Target: cystatin domain-containing protein from Stentor coeruleus.

Target sequence: MKAGGFNAAQAATGEVQNIIEQVRNAVADQIGNVGEYRAHSFQRQVVAGTNYKVKVHIFGDQYIHIKVFVPLPYTQQPPQLSTCETGKTESDPIN

Starting minibinder sequence: SLTPGEDRIFKKLEKRNVRRLHRNLKRQFDRLERKGADSKEFKSIKKAFLIVWEAFRTHVDRLSLKQLKQYAQMFRDLAEQIKPFQ

Backbone model:
């Protein structure tokens, strides 16, 4: 693994679920019905703020991968959806 | 929720924790640079480290306990991000 990438994948936490809830409408705008919309796992990378790559459970064996940017704390700005990739399985690695 | 006294104490401790994490990580960057680390990936992490510290230093007296914990986590994450260069 090249240096400067995302940290190792971790099981989702309540904090990560809270972050992706704040971009739920943006995801729904792109894919429609978001199902259970439950964060499964994530990786993160500090930049000027923090990038999260999150595997999200939708239905059955269907997952999506989303990338969300969380601005630095002092800005008090909400998380921003960067990308949304559909057609994922539980075992697909987060890119 | 925390009483005002507890909140003040925990903020003080967390500020100390963030400063300790910053100091330790700065030493790691200094050591790696003395050994010649200079890749794009390394410099990008260094830039993020400097930006996060400047934001903390500038706003520390106005941060909530939650925000202070967020800064601590960011420095821990940055320390993980530089491990491949060590």
């Amino acid at each position: 693994m090249k240096a400067g990438g995302f940290n190792a994948a971790q099981a989702a936490t309540g904090e990560v679920q809270n972050i992706i809830e704040q971009v739920r409408n943006a995801v729904a705008d792109q894919i429609g019905n978001v199902g259970e919309y439950r964060a499964h796992s994530f990786q993160r990378q500090v930049v000027a703020g923090t990038n999260y790559k999150v595997k999200v459970h939708i239905f059955g064996d269907q997952y999506i991968h989303i990338k969300v940017f969380v601005p630095l704390p002092y800005t008090q700005q909400p998380p921003q959806l960067s990308t949304c990739e559909t057609g994922k399985t539980e075992s697909d690695p987060i890119n | 929720s925390l009483t005002p006294g507890e909140d003040r104490i925990f903020k003080k401790l967390e500020k100390r924790n963030v400063r300790r994490l910053h100091r330790n990580l700065k030493r790691q960057f200094d050591r790696l640079e003395r050994k010649g680390a200079d890749s794009k990936e390394f410099k990008s992490i260094k830039k993020a480290f400097l930006i996060v510290w400047e934001a903390f230093r500038t706003h520390v007296d106005r941060l909530s306990l939650k925000q202070l914990k967020q800064y601590a986590q960011m420095f821990r994450d940055l320390a993980e991000q530089i491990k491949p260069f060590q």

All structures and binding outcomes described here were predicted computationally, and none was measured in an assay.

## Variant 1

Met74His+Asp77Glu replaced a binder methionine nestled among target Val46, Gly49, Leu72 and Pro73, and an aspartate that touched target Val46 and salt-bridged Arg44. This sequence was predicted to bind far more loosely than its parent, the starting design, which was retained. No reliable pose emerged. Polar histidine may have suited the nonpolar patch poorly, although neither mutation was isolated.

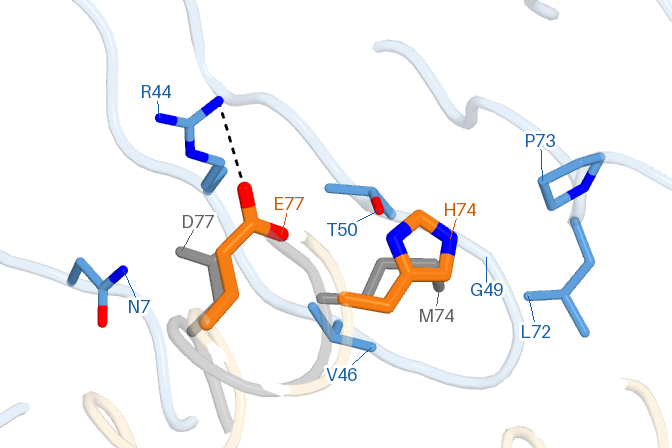
Met74His+Asp77Glu near target Arg44, Val46, Leu72 and Pro73, with old side chains gray, new ones orange and target residues blue. These views use one predicted model apiece and draw its polar contacts as dashes; only those that persist from model to model count as bonds in the text.

## Variant 2

His59Ile+Leu78Ile altered residues lying against target Tyr74 and Val46, respectively. The modelled interface became weaker, and the pair was dropped. Both isoleucines kept those partners, but binder Arg62 replaced Ala55 against target Tyr74, and binder Tyr71 took over Gln67's hydrogen bond to the target Pro73 backbone. This rearrangement may have reflected a poorer fit.

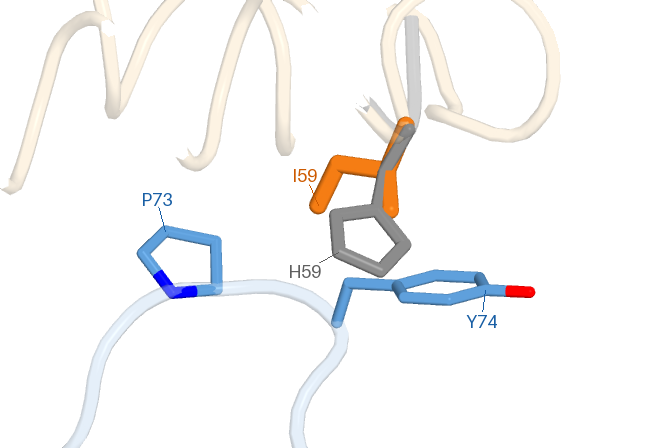
His59Ile near target Pro73 and Tyr74.

## Variant 3

Gln73Glu+Asp77Glu changed two neighbours of target Arg44, the aspartate already salt-bridged to it. Judged against the parent, the predicted hold was looser, so the parent remained. Both glutamates paired with Arg44, and binder Glu77 also hydrogen-bonded to target Asn7. These added contacts did not explain the decline.

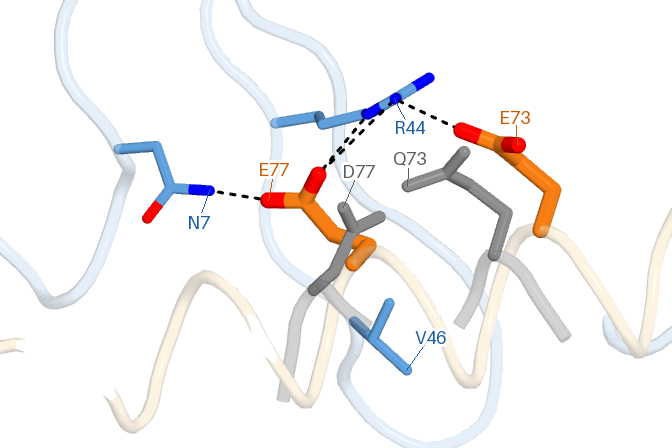
Gln73Glu+Asp77Glu near target Asn7, Arg44 and Val46.

## Variant 4

Tyr71Val removed a ring in the binder's third helix that rested on target Pro73. The sequence was predicted to bind more loosely and was discarded. Valine only grazed the proline, and binder Gln70 lost contact with it, suggesting that valine was too short to sustain this packing.

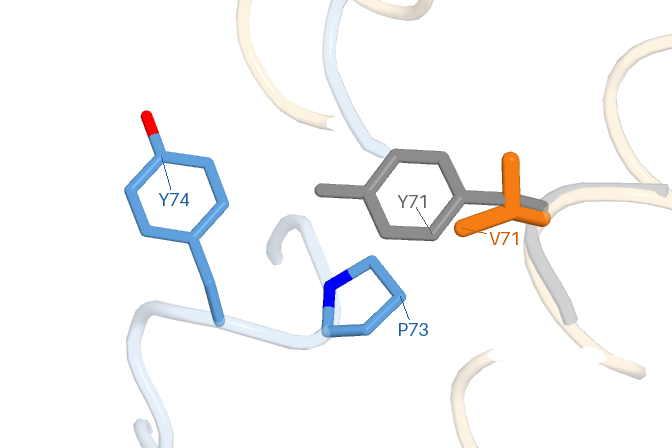
Tyr71Val near target Pro73 and Tyr74.

## Variant 5

His59Tyr+Tyr71Arg replaced residues contacting target Tyr74 and Pro73, respectively. Under these mutations the computed interface became much weaker, and neither was kept. The binder could not be placed with confidence. Exchanging a ring for a charge beside the proline was a plausible cause, but His59Tyr could also have contributed.

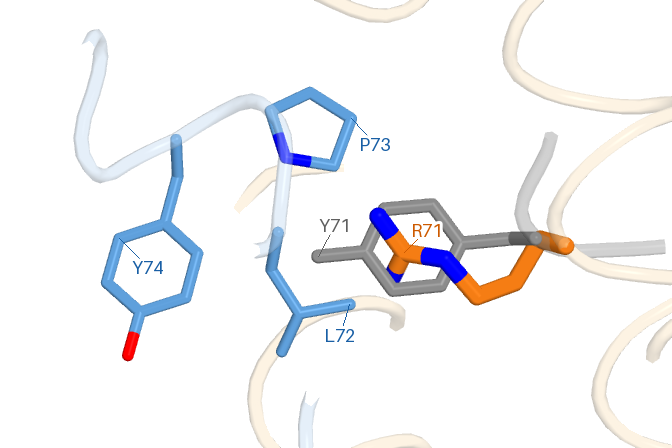
Tyr71Arg near target Leu72, Pro73 and Tyr74.

## Variant 6

Ile45Met changed a residue in the binder's second helix that lacked a consistent target contact. The predicted hold was neither firmer nor looser, and the parent stayed. Methionine reached target Gly4, and binder Gln81 gained a main-chain hydrogen bond with that glycine, apparently to little net benefit.

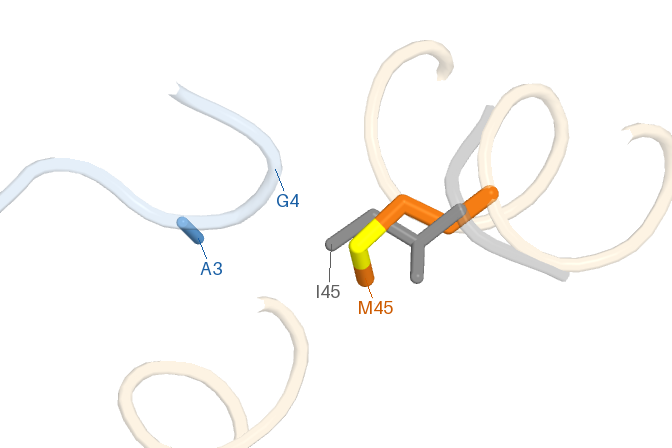
Ile45Met near target Ala3 and Gly4.

## Variant 7

Gln67Met replaced a third-helix glutamine that touched target Pro73 and hydrogen-bonded to its backbone. The sequence was predicted to bind more tightly and became the parent. Methionine gave up the hydrogen bond but lay against both target Pro73 and Gln76. Broader packing probably outweighed a bond for which water could compete.

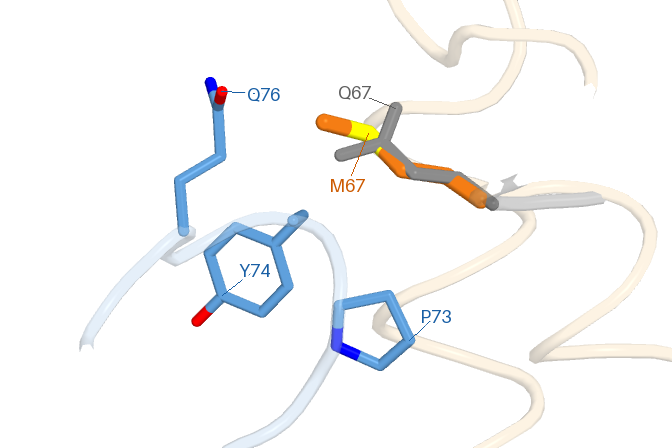
Gln67Met near target Pro73, Tyr74 and Gln76.

## Variant 8

His59Lys+Gln73Glu altered residues touching target Tyr74 and Arg44, respectively. The modelled interface became far weaker, and the pair was rejected. Lysine still met Tyr74. Glutamate salt-bridged Arg44 but sat near target Glu15, while binder Asp77 lost its packing against Arg44 and hydrogen-bonded to target Asn7. Repulsion between the glutamates or loss of the histidine ring may have been responsible.

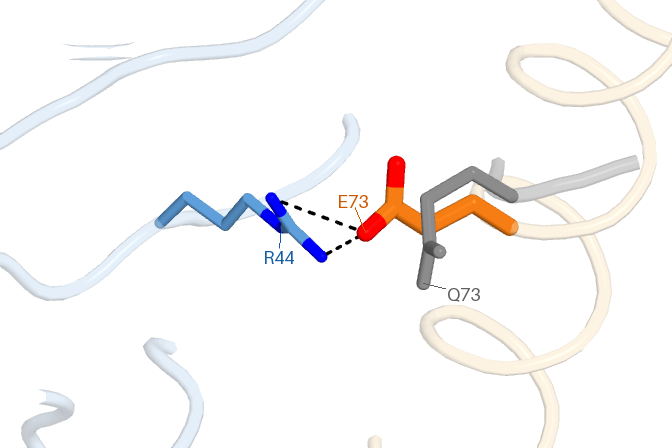
Gln73Glu near target Arg44.

## Variant 9

Gln73Glu+Pro84Val changed the glutamine beside target Arg44 and a proline that, in this parent, contacted target Met1, Lys2 and Ala3. The predicted hold was much looser, so the parent was retained. Glutamate again paired with Arg44, whereas valine made no lasting contact. Releasing the target's N-terminus may have added to any cost of the new charge.

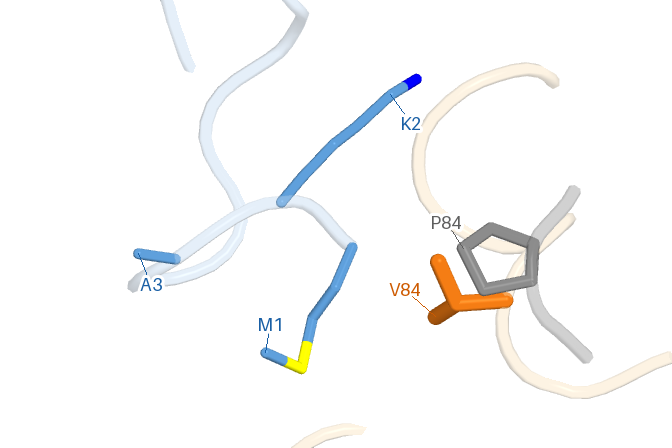
Pro84Val near target Met1, Lys2 and Ala3.

## Variant 10

Phe85Tyr added a hydroxyl to a ring near the binder's C-terminus that touched target Ala3. The sequence was predicted to bind about as tightly and was not adopted. Tyrosine had no persistent partner, suggesting that this contact contributed little.

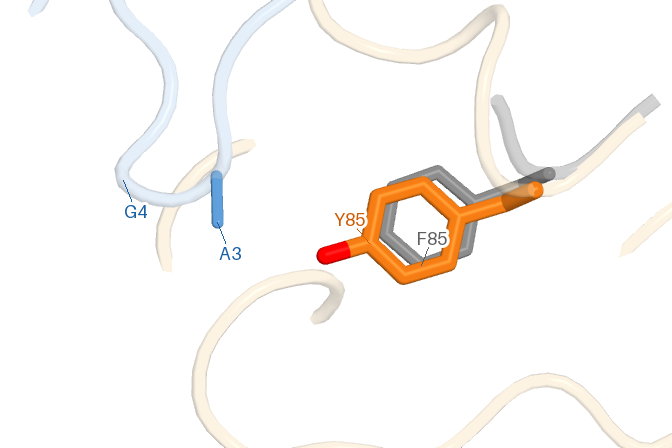
Phe85Tyr near target Ala3 and Gly4.

## Variant 11

Ala55Gly+Ala79Val replaced a second-helix alanine against target Tyr74 and a third-helix alanine without a regular target contact. The computed interface became stronger, and both mutations were carried forward. Glycine scarcely reached Tyr74 and valine gained no partner, so the contacts offered no clear explanation. More room for the tyrosine or better packing within the binder was possible.

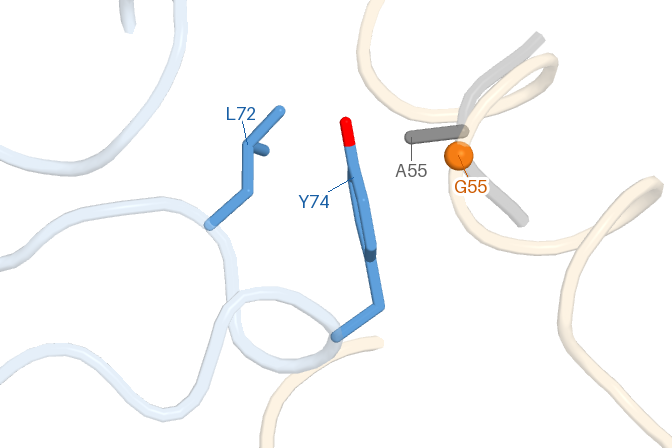
Ala55Gly near target Leu72 and Tyr74.

## Variant 12

Thr3Ser changed a binder loop residue with no stable target contact. The predicted hold was essentially that of the parent, which was kept. Serine likewise stayed off the target, presumably explaining the indifference.

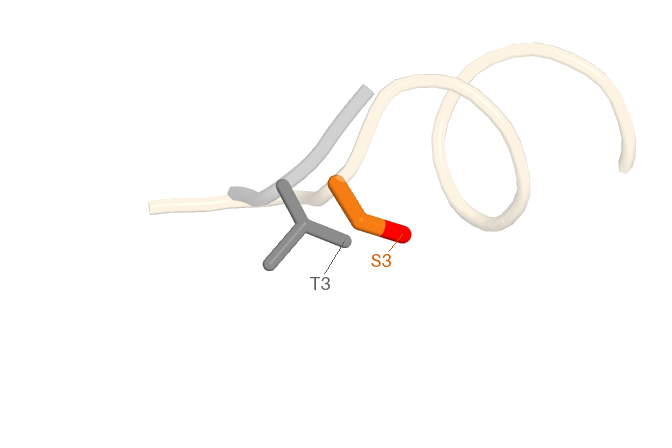
Thr3Ser, with no target residue near enough to be drawn.

## Variant 13

Tyr71Gln exchanged the ring on target Pro73 for an amide. The sequence was predicted to bind far more loosely and was discarded. Glutamine still touched the proline, so contact alone seemed insufficient. Together with Tyr71Val, this suggested a preference for an aromatic face, which typically packs well against proline.

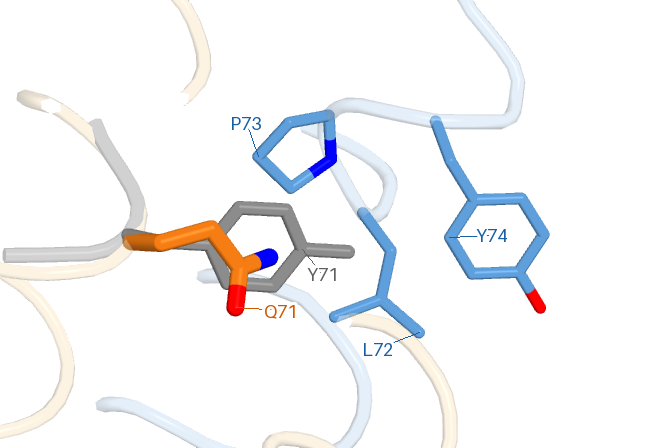
Tyr71Gln near target Leu72, Pro73 and Tyr74.

## Variant 14

Ile45Val+Ile51Glu altered second-helix residues that, in this parent, touched target Gly4 and Ala48, respectively. The modelled interface became stronger, and this variant became the parent. Both contacts persisted, and binder Gln81 gained a main-chain hydrogen bond with target Gly4. That bond had appeared without benefit under Ile45Met, so it was unlikely to be the whole explanation, and neither mutation could be credited individually.

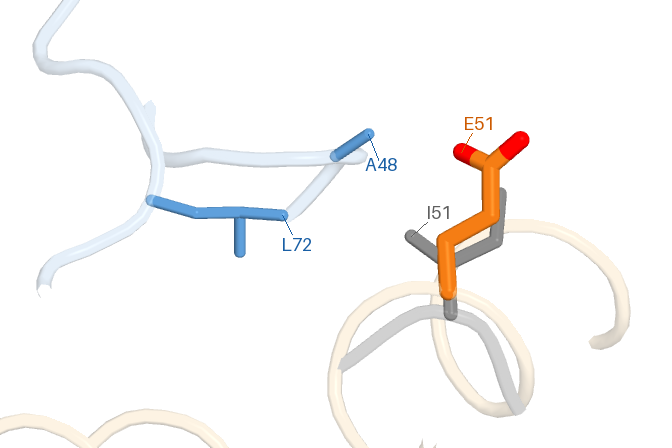
Ile51Glu near target Ala48 and Leu72.

## Variant 15

Gln70Phe replaced a third-helix glutamine bordering target Pro73. Judged against the parent, the predicted hold was looser, and glutamine was retained. Phenylalanine touched the same proline without gaining partners, so its bulk may have been poorly accommodated.

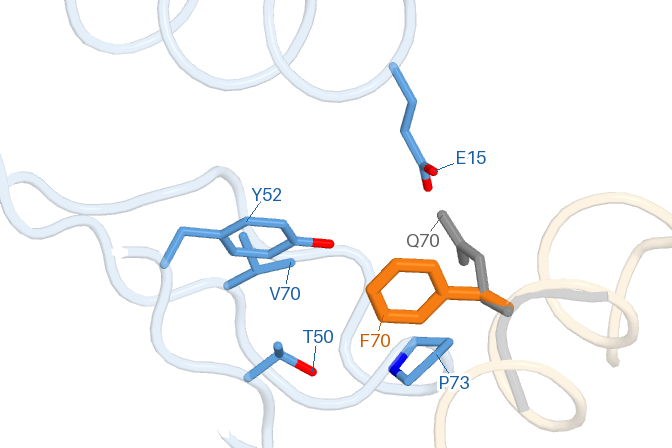
Gln70Phe near target Glu15, Thr50, Tyr52, Val70 and Pro73.

## Variant 16

Leu78Tyr enlarged a third-helix residue resting on target Val46. The sequence was predicted to bind more loosely and was dropped. Tyrosine kept that contact and hydrogen-bonded to the target Val47 backbone, while binder Val52 and Gln81 gained packing against target Leu72 and Gly4, respectively. These gains did not account for the result; leucine's shape may simply have fitted better.

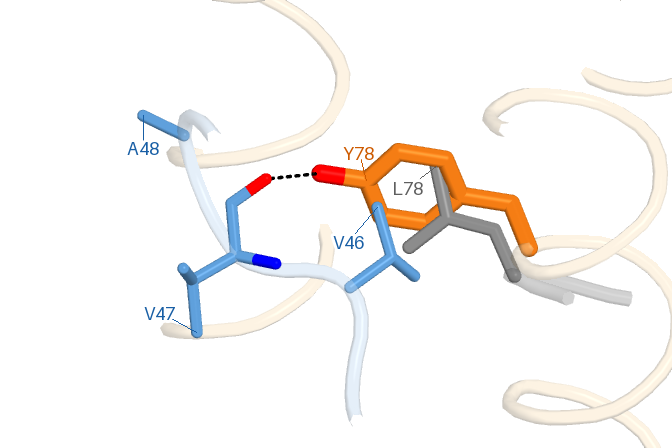
Leu78Tyr near target Val46, Val47 and Ala48.

## Variant 17

Glu51Leu+Val52Arg replaced a glutamate against target Ala48 and a valine that brushed target Val46, Val47 and Leu72. The computed interface became much weaker, and the parent stayed. No dependable pose was obtained. A large charged arginine may have been incompatible with that nonpolar surface, although its effect was not isolated.

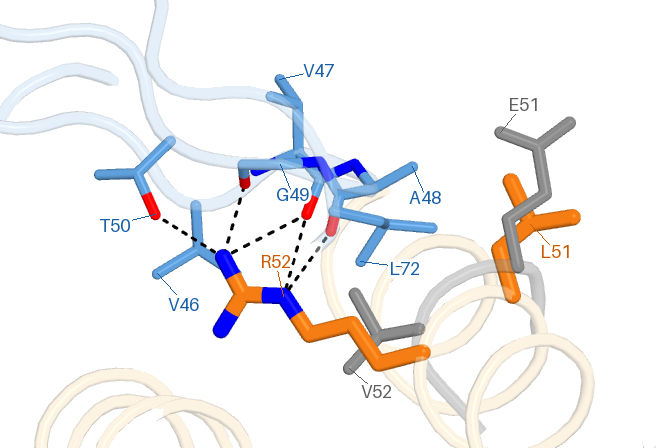
Glu51Leu+Val52Arg near target Val46, Val47, Ala48 and Leu72.

## Variant 18

Gly55Ala+Gln81Phe changed the glycine grazing target Tyr74 and a glutamine that touched target Gln45 and Val46 and hydrogen-bonded to the Gly4 and Val46 backbones. The predicted hold was far looser, and the pair was rejected. Alanine regained Tyr74, and phenylalanine spread across target Gly5, Phe6, Asn7, Gln45 and Val46. However, the hydrogen bonds vanished and binder Met74 left target Pro73, losses that may have outweighed the new packing.

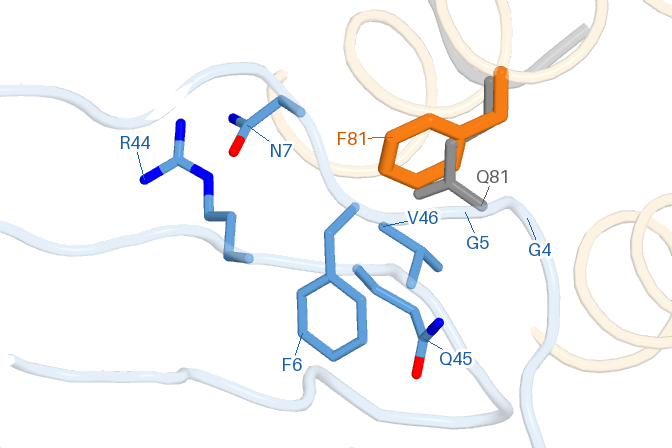
Gln81Phe near target Gly4, Gly5, Phe6, Asn7, Gln45 and Val46.

## Final design and target preferences

Variant 14 was the best design overall. It carried Ile45Val+Ile51Glu+Ala55Gly+Gln67Met+Ala79Val and was predicted to bind far more tightly than the starting design, through a confidently modelled interface.

Final sequence: SLTPGEDRIFKKLEKRNVRRLHRNLKRQFDRLERKGADSKEFKSVKKAFLEVWEGFRTHVDRLSLKMLKQYAQMFRDLVEQIKPFQ

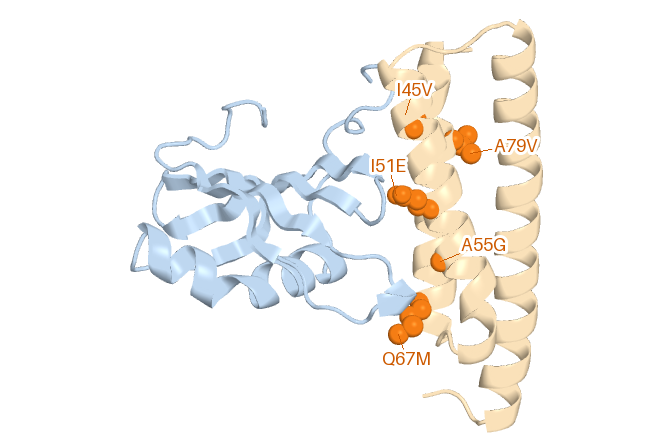
The final complex, with the target pale blue, the binder pale orange and side chains differing from the start as orange spheres.

The predictions favored nonpolar packing by the binder's third helix over target Val46 and Pro73: an aromatic ring at binder position 71, methionine at 67, leucine at 78 and, on less direct evidence, methionine at 74. Polar anchors accompanied this core, with binder Asp77 salt-bridging target Arg44 and binder Gln81 hydrogen-bonding to the target backbone. Binder His59 covered target Tyr74, and binder Pro84 covered target Ala3. Gly55 with Val79, and Val45 with Glu51, were favored in the binder as pairs.

The predictions disfavored removing the ring at binder position 71 or introducing Phe70 or Tyr78. Glu73, Glu77, Arg52, Phe81, Val84 and replacements of His59 also fared poorly in the binder, though all were tried only in combinations. Overall, the models favored well-fitted packing with the polar anchors intact, and extra salt bridges or bulk did not reliably help.